Side-chain substitutions in a nanobody against a Clostridium phage tail assembly chaperone

The starting design was a nanobody that sat against a helical surface and an adjoining strand of its target, the phage tail assembly chaperone protein (TAC) from Clostridium. All structures and binding effects described here were computed, not measured, and may be mistaken. Residues are numbered sequentially along each chain, without an antibody numbering scheme.

Target sequence: MNIGKVQEYKIEIGEEILTFRFDFEALCKFEDKYDNSLEIVNEYLQQKKQYSNLIKILSCCCVEKDLTEEELKKAISLDFPTIKLLDVIGYQMLVGSLDLDKKDENKKETKSKKN

Starting nanobody: QVQLQESGGGLVQAGGSLKLSCTASGLTDRILGMGWFRQIARKKREFVASINLILETPNYLDSVKGRFIISRDDAKNTLYLQMNSLKPEDTAVYYCAAAPVVRLRFTDKSANYWGQGTQVTVSS

In silico complex, binder last:
């Protein structure tokens, strides 16, 4: 049992504040929803199809309600700062929850990874 | 509990400069946005500047763009507002604000924590 914390992100999307975290419930939803779920995560971490894969991952991580990819796409304006912000959050959330990398403490290094 | 403390206010001649500081302590929440608001006498508080702490991108009130610069020192948990080319219209109480929510726009109703304010007076 992990008594530690899965990192939560409270994000204002549209006019709602929604909570995102990649916990065991989110993982199960993700595996149930996408047959190739492991490939989606691996592609996202490799910045391959990163925006479509980000949307798939985030749609399973909302605490308050079940989101569809369509709802997320409509709620997220095509505004590059917003999209980049969500991408950084998605990456940090996955790395932290899966304990894949301990280099995200340095914002300068994190920015380099995103670019 | 998060506490914000401002400093650096004072009296300055028109055209002069001041640098405001806001130090955050008691970090029981993960702060994801910070900003500055000001209250001109008998008016509502108005947004001045904000910074997204994830992307470190600044946002400014149009009338202060090019004159004010928001910045942060992560090691000191301190937010700054460099105010240049000050005008009498900039006279106000300046407040530091913070929120544990990632937002596109940082508004006065979206802030969760507030400092006590610091007076800035610009004489003609």
């Amino acid at each position: 049992m992990n008594i530690g914390k899965v990192q939560e992100y409270k994000i204002e999307i549209g006019e709602e504040i929604l909570t995102f975290r990649f916990d065991f419930e989110a993982l199960c939803k993700f595996e149930d929803k996408y047959d190739n779920s492991l490939e989606i995560v691996n592609e996202y971490l490799q910045q391959k199809k990163q925006y479509s894969n980000l949307i798939k991952i985030l749609s399973c991580c909302c605490v308050e309600k079940d989101l569809t990819e369509e709802e997320l796409k409509k709620a997220i304006s095509l505004d590059f700062p917003t999209i980049k912000l969500l991408d950084v959050i998605g990456y940090q959330m996955l790395v932290g929850s899966l304990d894949l990398d301990k280099k995200d403490e340095n914002k300068k290094e994190t920015k380099s990874k995103k670019n | 509990q998060v506490q914000l403390q401002e400093s650096g206010g004072g009296l300055v001649q028109a055209g002069g400069s001041l640098k405001l500081s806001c130090t955050a302590s008691g970090l029981t929440d993960r702060i994801l946005g910070m900003g500055w608001f000001r209250q001109i006498a008998r008016k509502k508080r108005e947004f001045v500047a904000s910074i997204n702490l994830i992307l470190e991108t600044p946002n400014y009130l149009d009338s202060v763009k090019g004159r004010f610069i928001i910045s942060r020192d992560d090691a000191k948990n301190t937010l700054y507002l460099q105010m240049n080319s000050l005008k009498p219209e900039d006279t106000a109480v300046y407040y530091c604000a913070a929120a544990p929510v990632v937002r596109l726009r940082f508004t006065d109703k979206s802030a969760n924590y507030w400092g006590q304010g610091t007076q800035v007076t610009v004489s003609s």

CDR3 ran along the strand, where nanobody V102 formed backbone hydrogen bonds with target K10 and E12, flanked by V101 and R103. From CDR2, I54 and L55 rested on the helical surface around target L85, while R30 of CDR1 reached target Y9. Each mutant was compared with the template, the best design up to that point.

The first mutant was R30->A/L53->I. R30 had lain against target Y9, whereas L53, in CDR2, had no stable contact. Predicted affinity fell, and the nanobody could not be placed reliably. Alanine may have been too short to reach the tyrosine ring, although the branched isoleucine could also have disturbed CDR2.

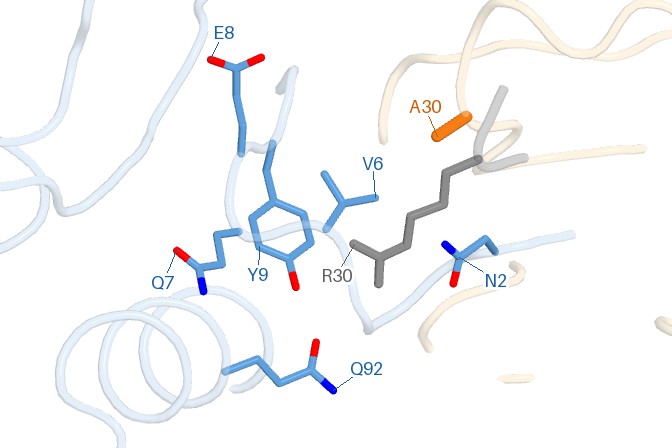
R30->A near target E8, Y9 and Q92, with the old side chain in gray, the new one in orange and target residues in blue. Dashes in these pictures mark polar contacts in a single prediction; the discussion ignores those that don't recur across predictions.

E56->G/V101->T paired a CDR2 residue lacking steady contacts with the valine that touched target K10, I11 and I17. This mutant was predicted to bind worse and had no dependable binding mode. Threonine resembles valine in shape, but its hydroxyl may suit the two isoleucines poorly, and glycine may have loosened CDR2.

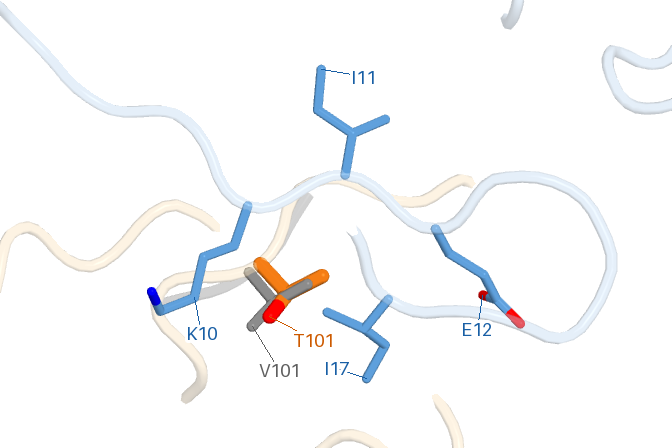
V101->T beside target K10, I11, E12 and I17.

In L55->I/P100->L, the leucine had rested on target K84 and L85, and the CDR3 proline had grazed target K10. Predicted affinity dropped, leaving the arrangement of the complex uncertain. Isoleucine branches closer to the backbone than leucine and perhaps fitted the helix less well.

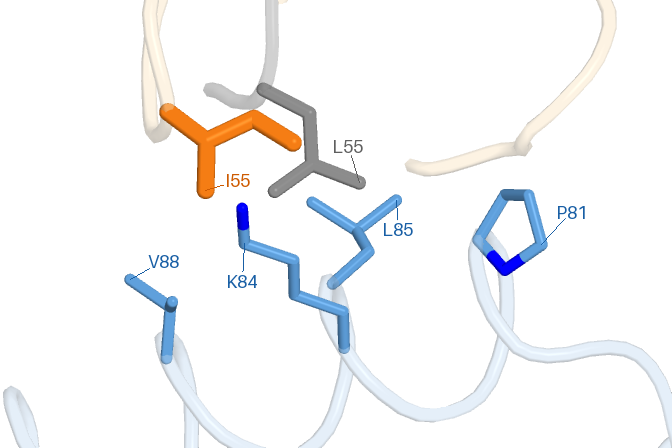
L55->I beside target K84, L85 and V88.

L53->K/V101->I altered the non-contacting L53 and the valine facing target K10, I11 and I17. The pair was predicted to bind worse, with no trustworthy geometry. Position 101 may have little room for an extra carbon, though the new charge in CDR2 was also a possible cause.

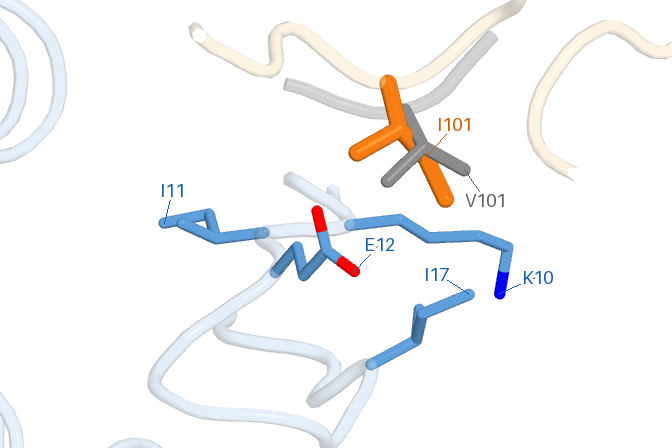
V101->I, overlaid on the template's pose, with target K10, I11 and I17.

R30->Y/V102->E replaced the arginine on target Y9 and the strand-pairing valine, whose side chain met target L85 and I89. Predicted affinity fell, and no convincing complex emerged. Burying a carboxylate against those hydrophobic residues would probably be costly.

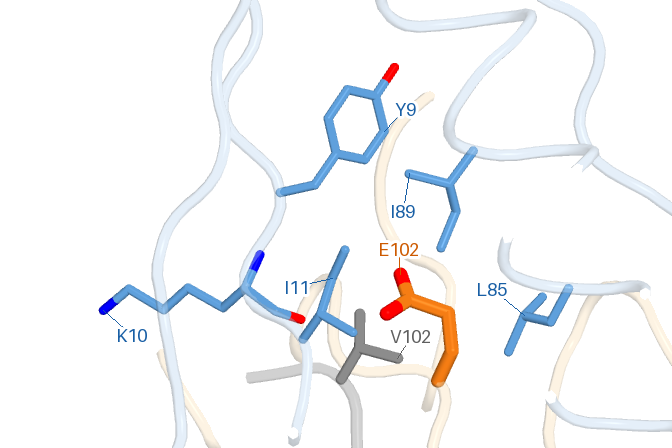
V102->E among target Y9, I11, L85 and I89.

R30->E/E56->G reversed the charge next to target Y9 and removed a side chain with no regular partner. The mutant was predicted to bind worse, and its position was unresolved. Repulsion from target E8 or a more flexible CDR2 might have contributed.

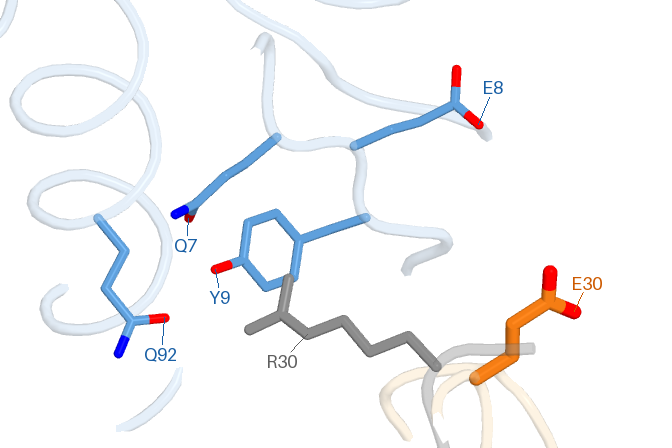
R30->E near target Q7, E8 and Y9.

N52->R/R103->I changed a CDR2 asparagine that brushed target L85 and the arginine that formed a salt bridge with target E12. Predicted affinity declined, without a well-defined complex. Isoleucine cannot make that ion pair, and the bulky R52 may have crowded the helix.

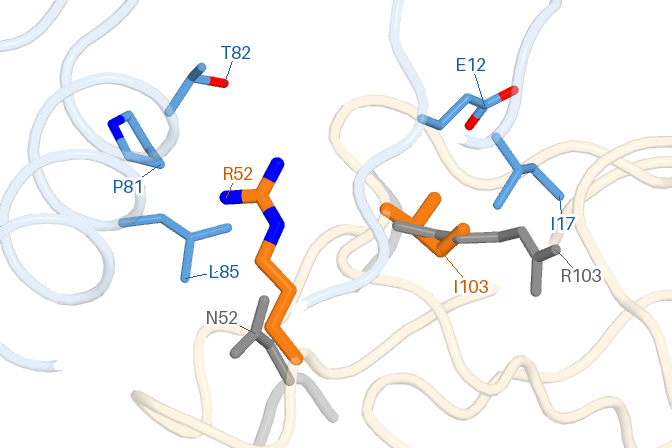
N52->R/R103->I with target E12, T82 and L85.

R30->L/L55->I involved the residues lying on target Y9 and on target K84 and L85, respectively. It was predicted to bind worse and could not be docked with confidence. Both mutants carrying I55 had now lost ground, hinting that leucine's shape mattered, although neither isolated it.

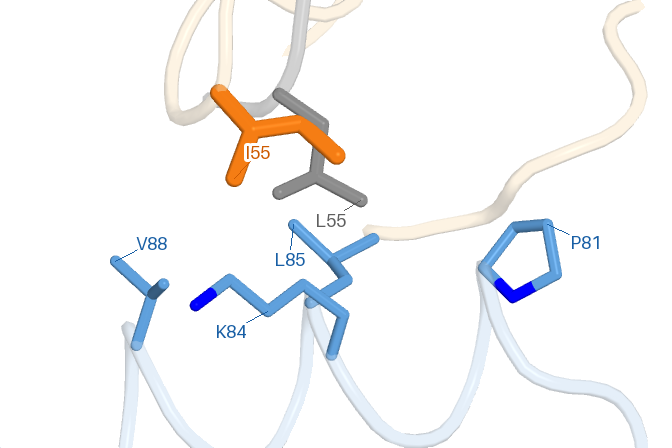
L55->I facing target P81, K84, L85 and V88.

L32->V/L104->S shortened a CDR1 leucine that skimmed target K10 and a CDR3 leucine that leaned on target T82. Predicted affinity rose, and this mutant became the template. V32 made no stable contact and S104 only grazed T82, but nanobody D29 gained a salt bridge with target K10. A small polar residue may suit the threonine's surroundings, or the shorter V32 may have let CDR1 settle differently.

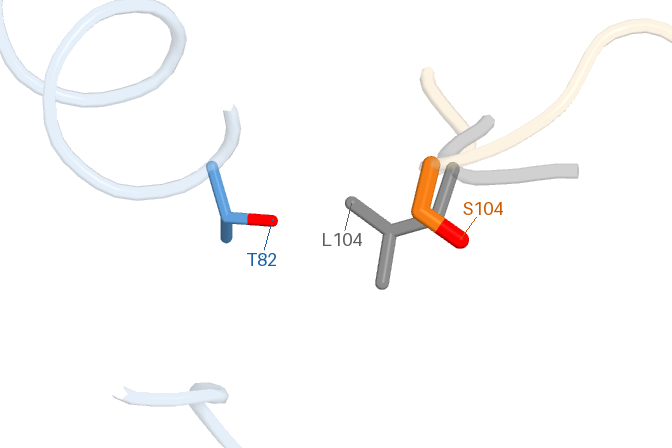
L104->S next to target T82.

R30->Y/R103->Y put tyrosine in place of two arginines. In the new template, R30 touched target Y9 and hydrogen-bonded to the backbone of target E8, while R103 paired with target E12. Predicted affinity fell sharply, and no reliable placement remained. Loss of positive charge beside these glutamates was a plausible cause.

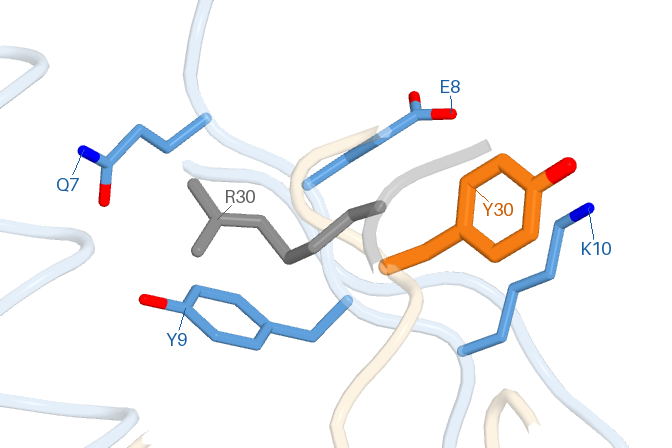
R30->Y, overlaid on the template's pose, near target E8, Y9 and K10.

P100->D/D108->E changed two CDR3 residues, the first just touching target K10 and the second without a steady contact. The mutant was predicted to bind better and was carried forward. Neither position gained contacts, and both the D29 salt bridge and the packing of R30 on target Y9 disappeared. The contacts did not explain the improvement.

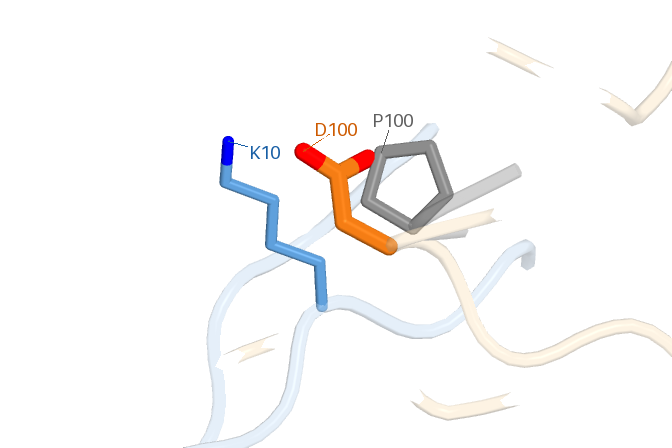
P100->D near target K10.

I54->V/V102->Y acted on the hydrophobic center, where I54 touched target Y9, L85, V88 and I89, and V102 touched target K10, I11, L85 and I89. This combination was predicted to bind much worse. V54 retained only L85 and V88. Y102 kept the backbone hydrogen bonds and reached target Y9, and S104 gained a hydrogen bond to target T82. Thinner packing at position 54 seemed the likelier cost.

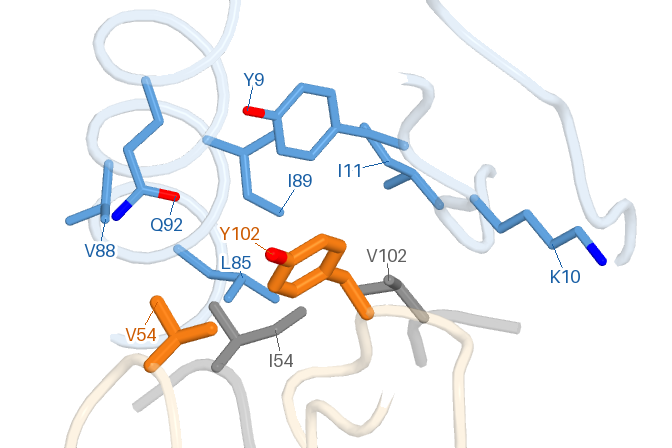
I54->V/V102->Y with target Y9, I11, L85, V88 and I89.

In R30->E/G33->S, the arginine had by now formed a salt bridge with target E8 while lying near the like-charged target K10, and G33, also in CDR1, had no stable partner. Predicted affinity was essentially unchanged, so the template was kept. Neither new residue engaged the target. Losing an attraction and a repulsion together may have balanced out, and R30 appeared dispensable in this template.

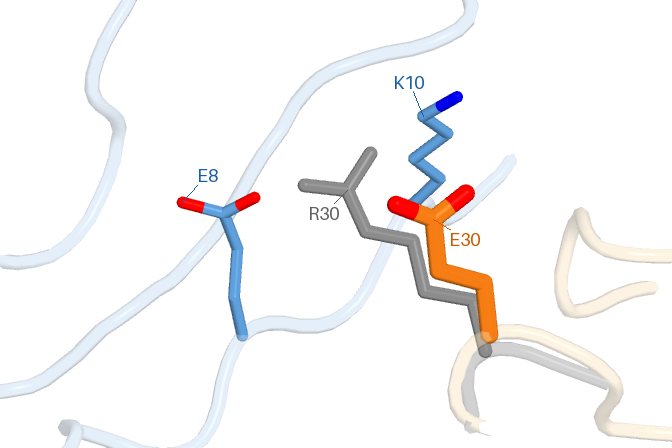
R30->E near target E8 and K10.

L55->F/R103->W placed aromatic rings where leucine had met target K84, L85 and V88 and arginine had paired with target E12. Predicted affinity fell steeply, and the binding mode became uncertain. Tryptophan could not preserve the salt bridge, and phenylalanine may have been too bulky for the helical surface.

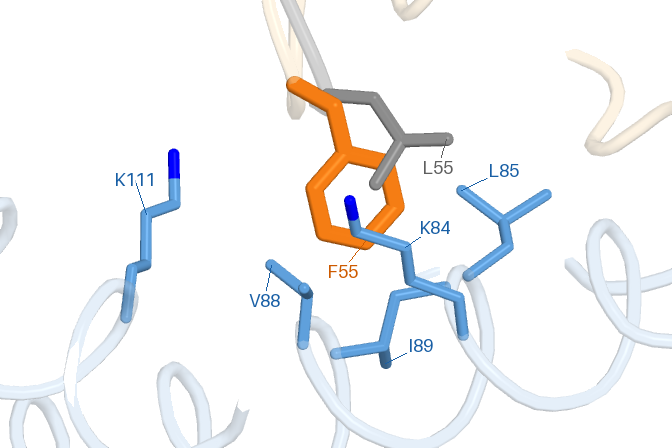
L55->F, overlaid on the template's pose, with target K84, L85 and V88.

V102->Y/T107->R combined a change at the strand-pairing valine with one at a CDR3 residue that had no lasting contact. The mutant was predicted to bind about as well as the template and was not adopted. Y102 kept the valine's interactions and added target Y9, while R107 found no partner. Nanobody I54 gained target Q92 but lost Y9 and L85, and S104 reached target P81. Tyrosine thus appeared to be tolerated, with gains and losses perhaps cancelling.

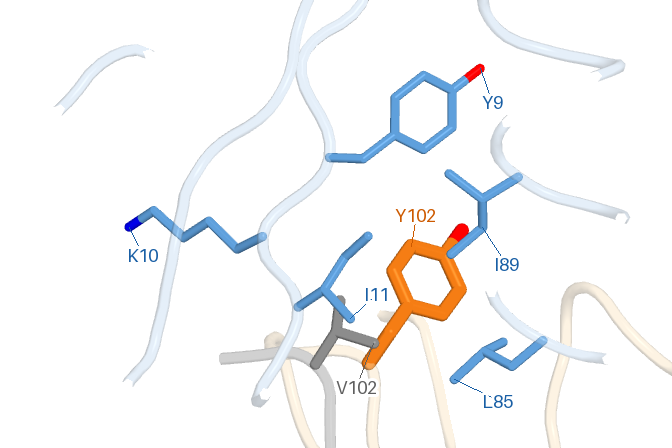
V102->Y among target Y9, K10, I11, L85 and I89.

L53->F/V102->Y joined the same substitution, at the valine between the target's strand and helix, to one at the non-contacting L53. Predicted affinity rose, giving a new template. Y102 held the backbone hydrogen bonds and touched target I11, L85 and I89. I54 exchanged target L85 for Q92, and S104 met target P81 and hydrogen-bonded to T82. F53 made no steady contact, but since Y102 had given no gain with other partners, phenylalanine may have helped by shaping CDR2.

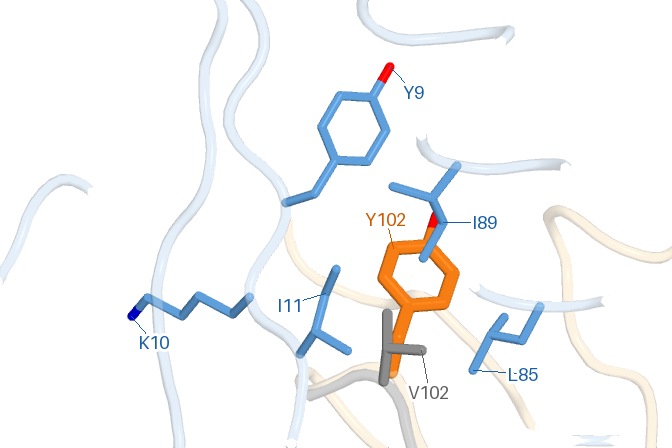
V102->Y beside target I11, L85 and I89.

R103->Y/S104->D replaced the partner of target E12 and the serine lying against target P81 and T82. The mutant was predicted to bind far worse and lacked a credible docked structure. It removed a positive charge and added a negative one near target E12 and D79, probably an unfavorable exchange.

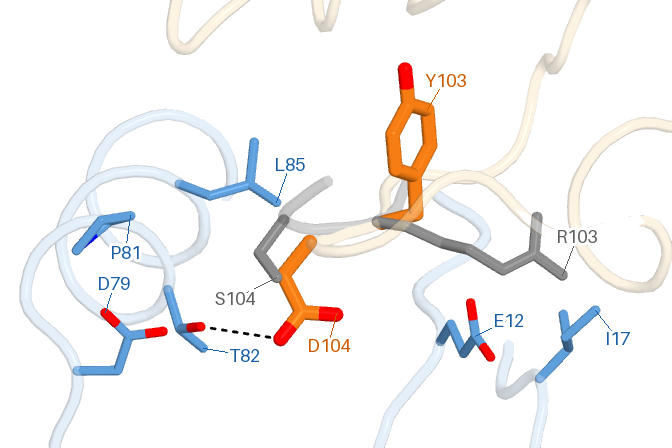
R103->Y/S104->D with target E12, D79, P81 and T82.

D100->T/N112->D altered the aspartate that lightly touched target K10 and a CDR3 asparagine with no regular contact. Predicted affinity increased, and both substitutions were retained. Contacts at the two positions were unchanged, but nanobody R105 gained a salt bridge with target D79, while L55 lost target K84. Moving the negative charge may have indirectly favored the new ion pair.

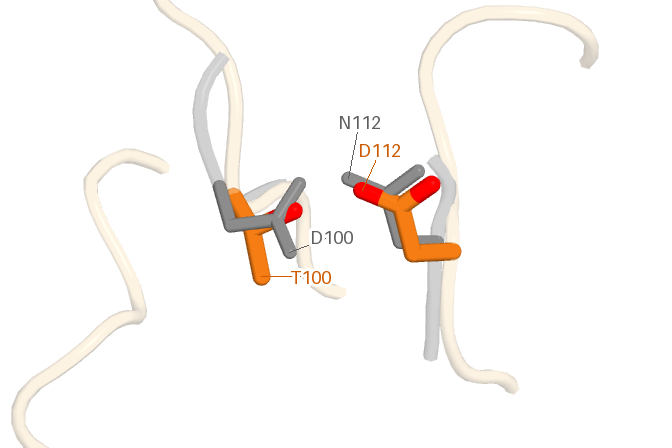
D100->T/N112->D, with no target residue close enough to be drawn.

I54->Q/S104->D changed the isoleucine covering target Y9, V88, I89 and Q92 and the serine hydrogen-bonded to target T82. Predicted affinity dropped markedly. Q54 only brushed those four residues, D104 lay near the like-charged target D79, and the R105 salt bridge was lost. Poorer hydrophobic packing and charge repulsion probably both contributed.

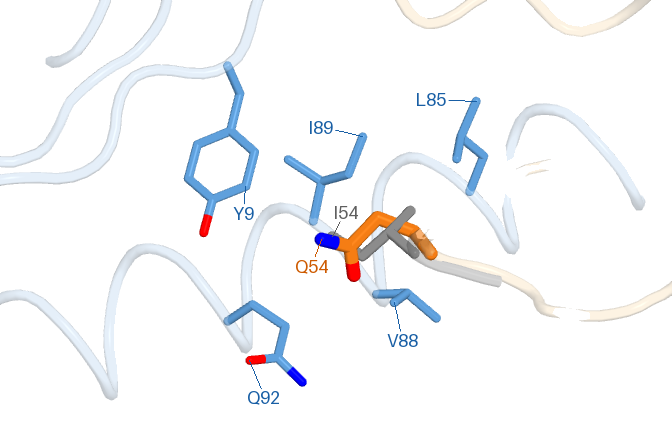
I54->Q facing target Y9, V88, I89 and Q92.

The best design overall carried L32->V/L53->F/P100->T/V102->Y/L104->S/D108->E/N112->D. It was predicted to bind far better than the starting nanobody, and its interface was modelled with confidence.

Final nanobody: QVQLQESGGGLVQAGGSLKLSCTASGLTDRIVGMGWFRQIARKKREFVASINFILETPNYLDSVKGRFIISRDDAKNTLYLQMNSLKPEDTAVYYCAAATVYRSRFTEKSADYWGQGTQVTVSS

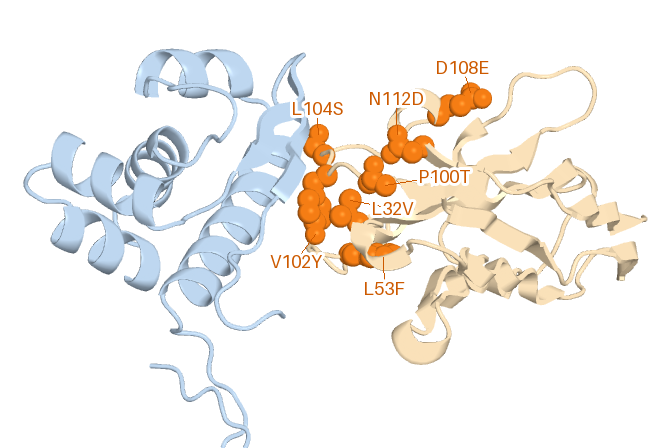
The whole final complex, with the target in pale blue, the nanobody in pale orange and side chains that differ from the start as orange spheres.

Taken together, the predictions favored a binder that paired its backbone with target K10 and E12 and covered the neighboring hydrophobic surface. Nanobody position 101 suited valine against target I11 and I17, and position 102 accepted valine or tyrosine against target I11, L85 and I89. Isoleucine at 54 and leucine at 55 together covered target Y9, L85, V88 and I89. Around this center, the favored residues were arginine at 103 for target E12, a small neutral serine at 104 for target P81 and T82, and arginine at 105 for target D79.

The predictions argued against acidic residues at 102 or 104, replacement of R103, shorter or polar side chains at 54, and reshaping of L55 or V101. Because substitutions were always made in pairs, these remain inferences. Every gain also included a residue with no steady target contact, suggesting that positions supporting the loops deserve attention alongside those that meet the target.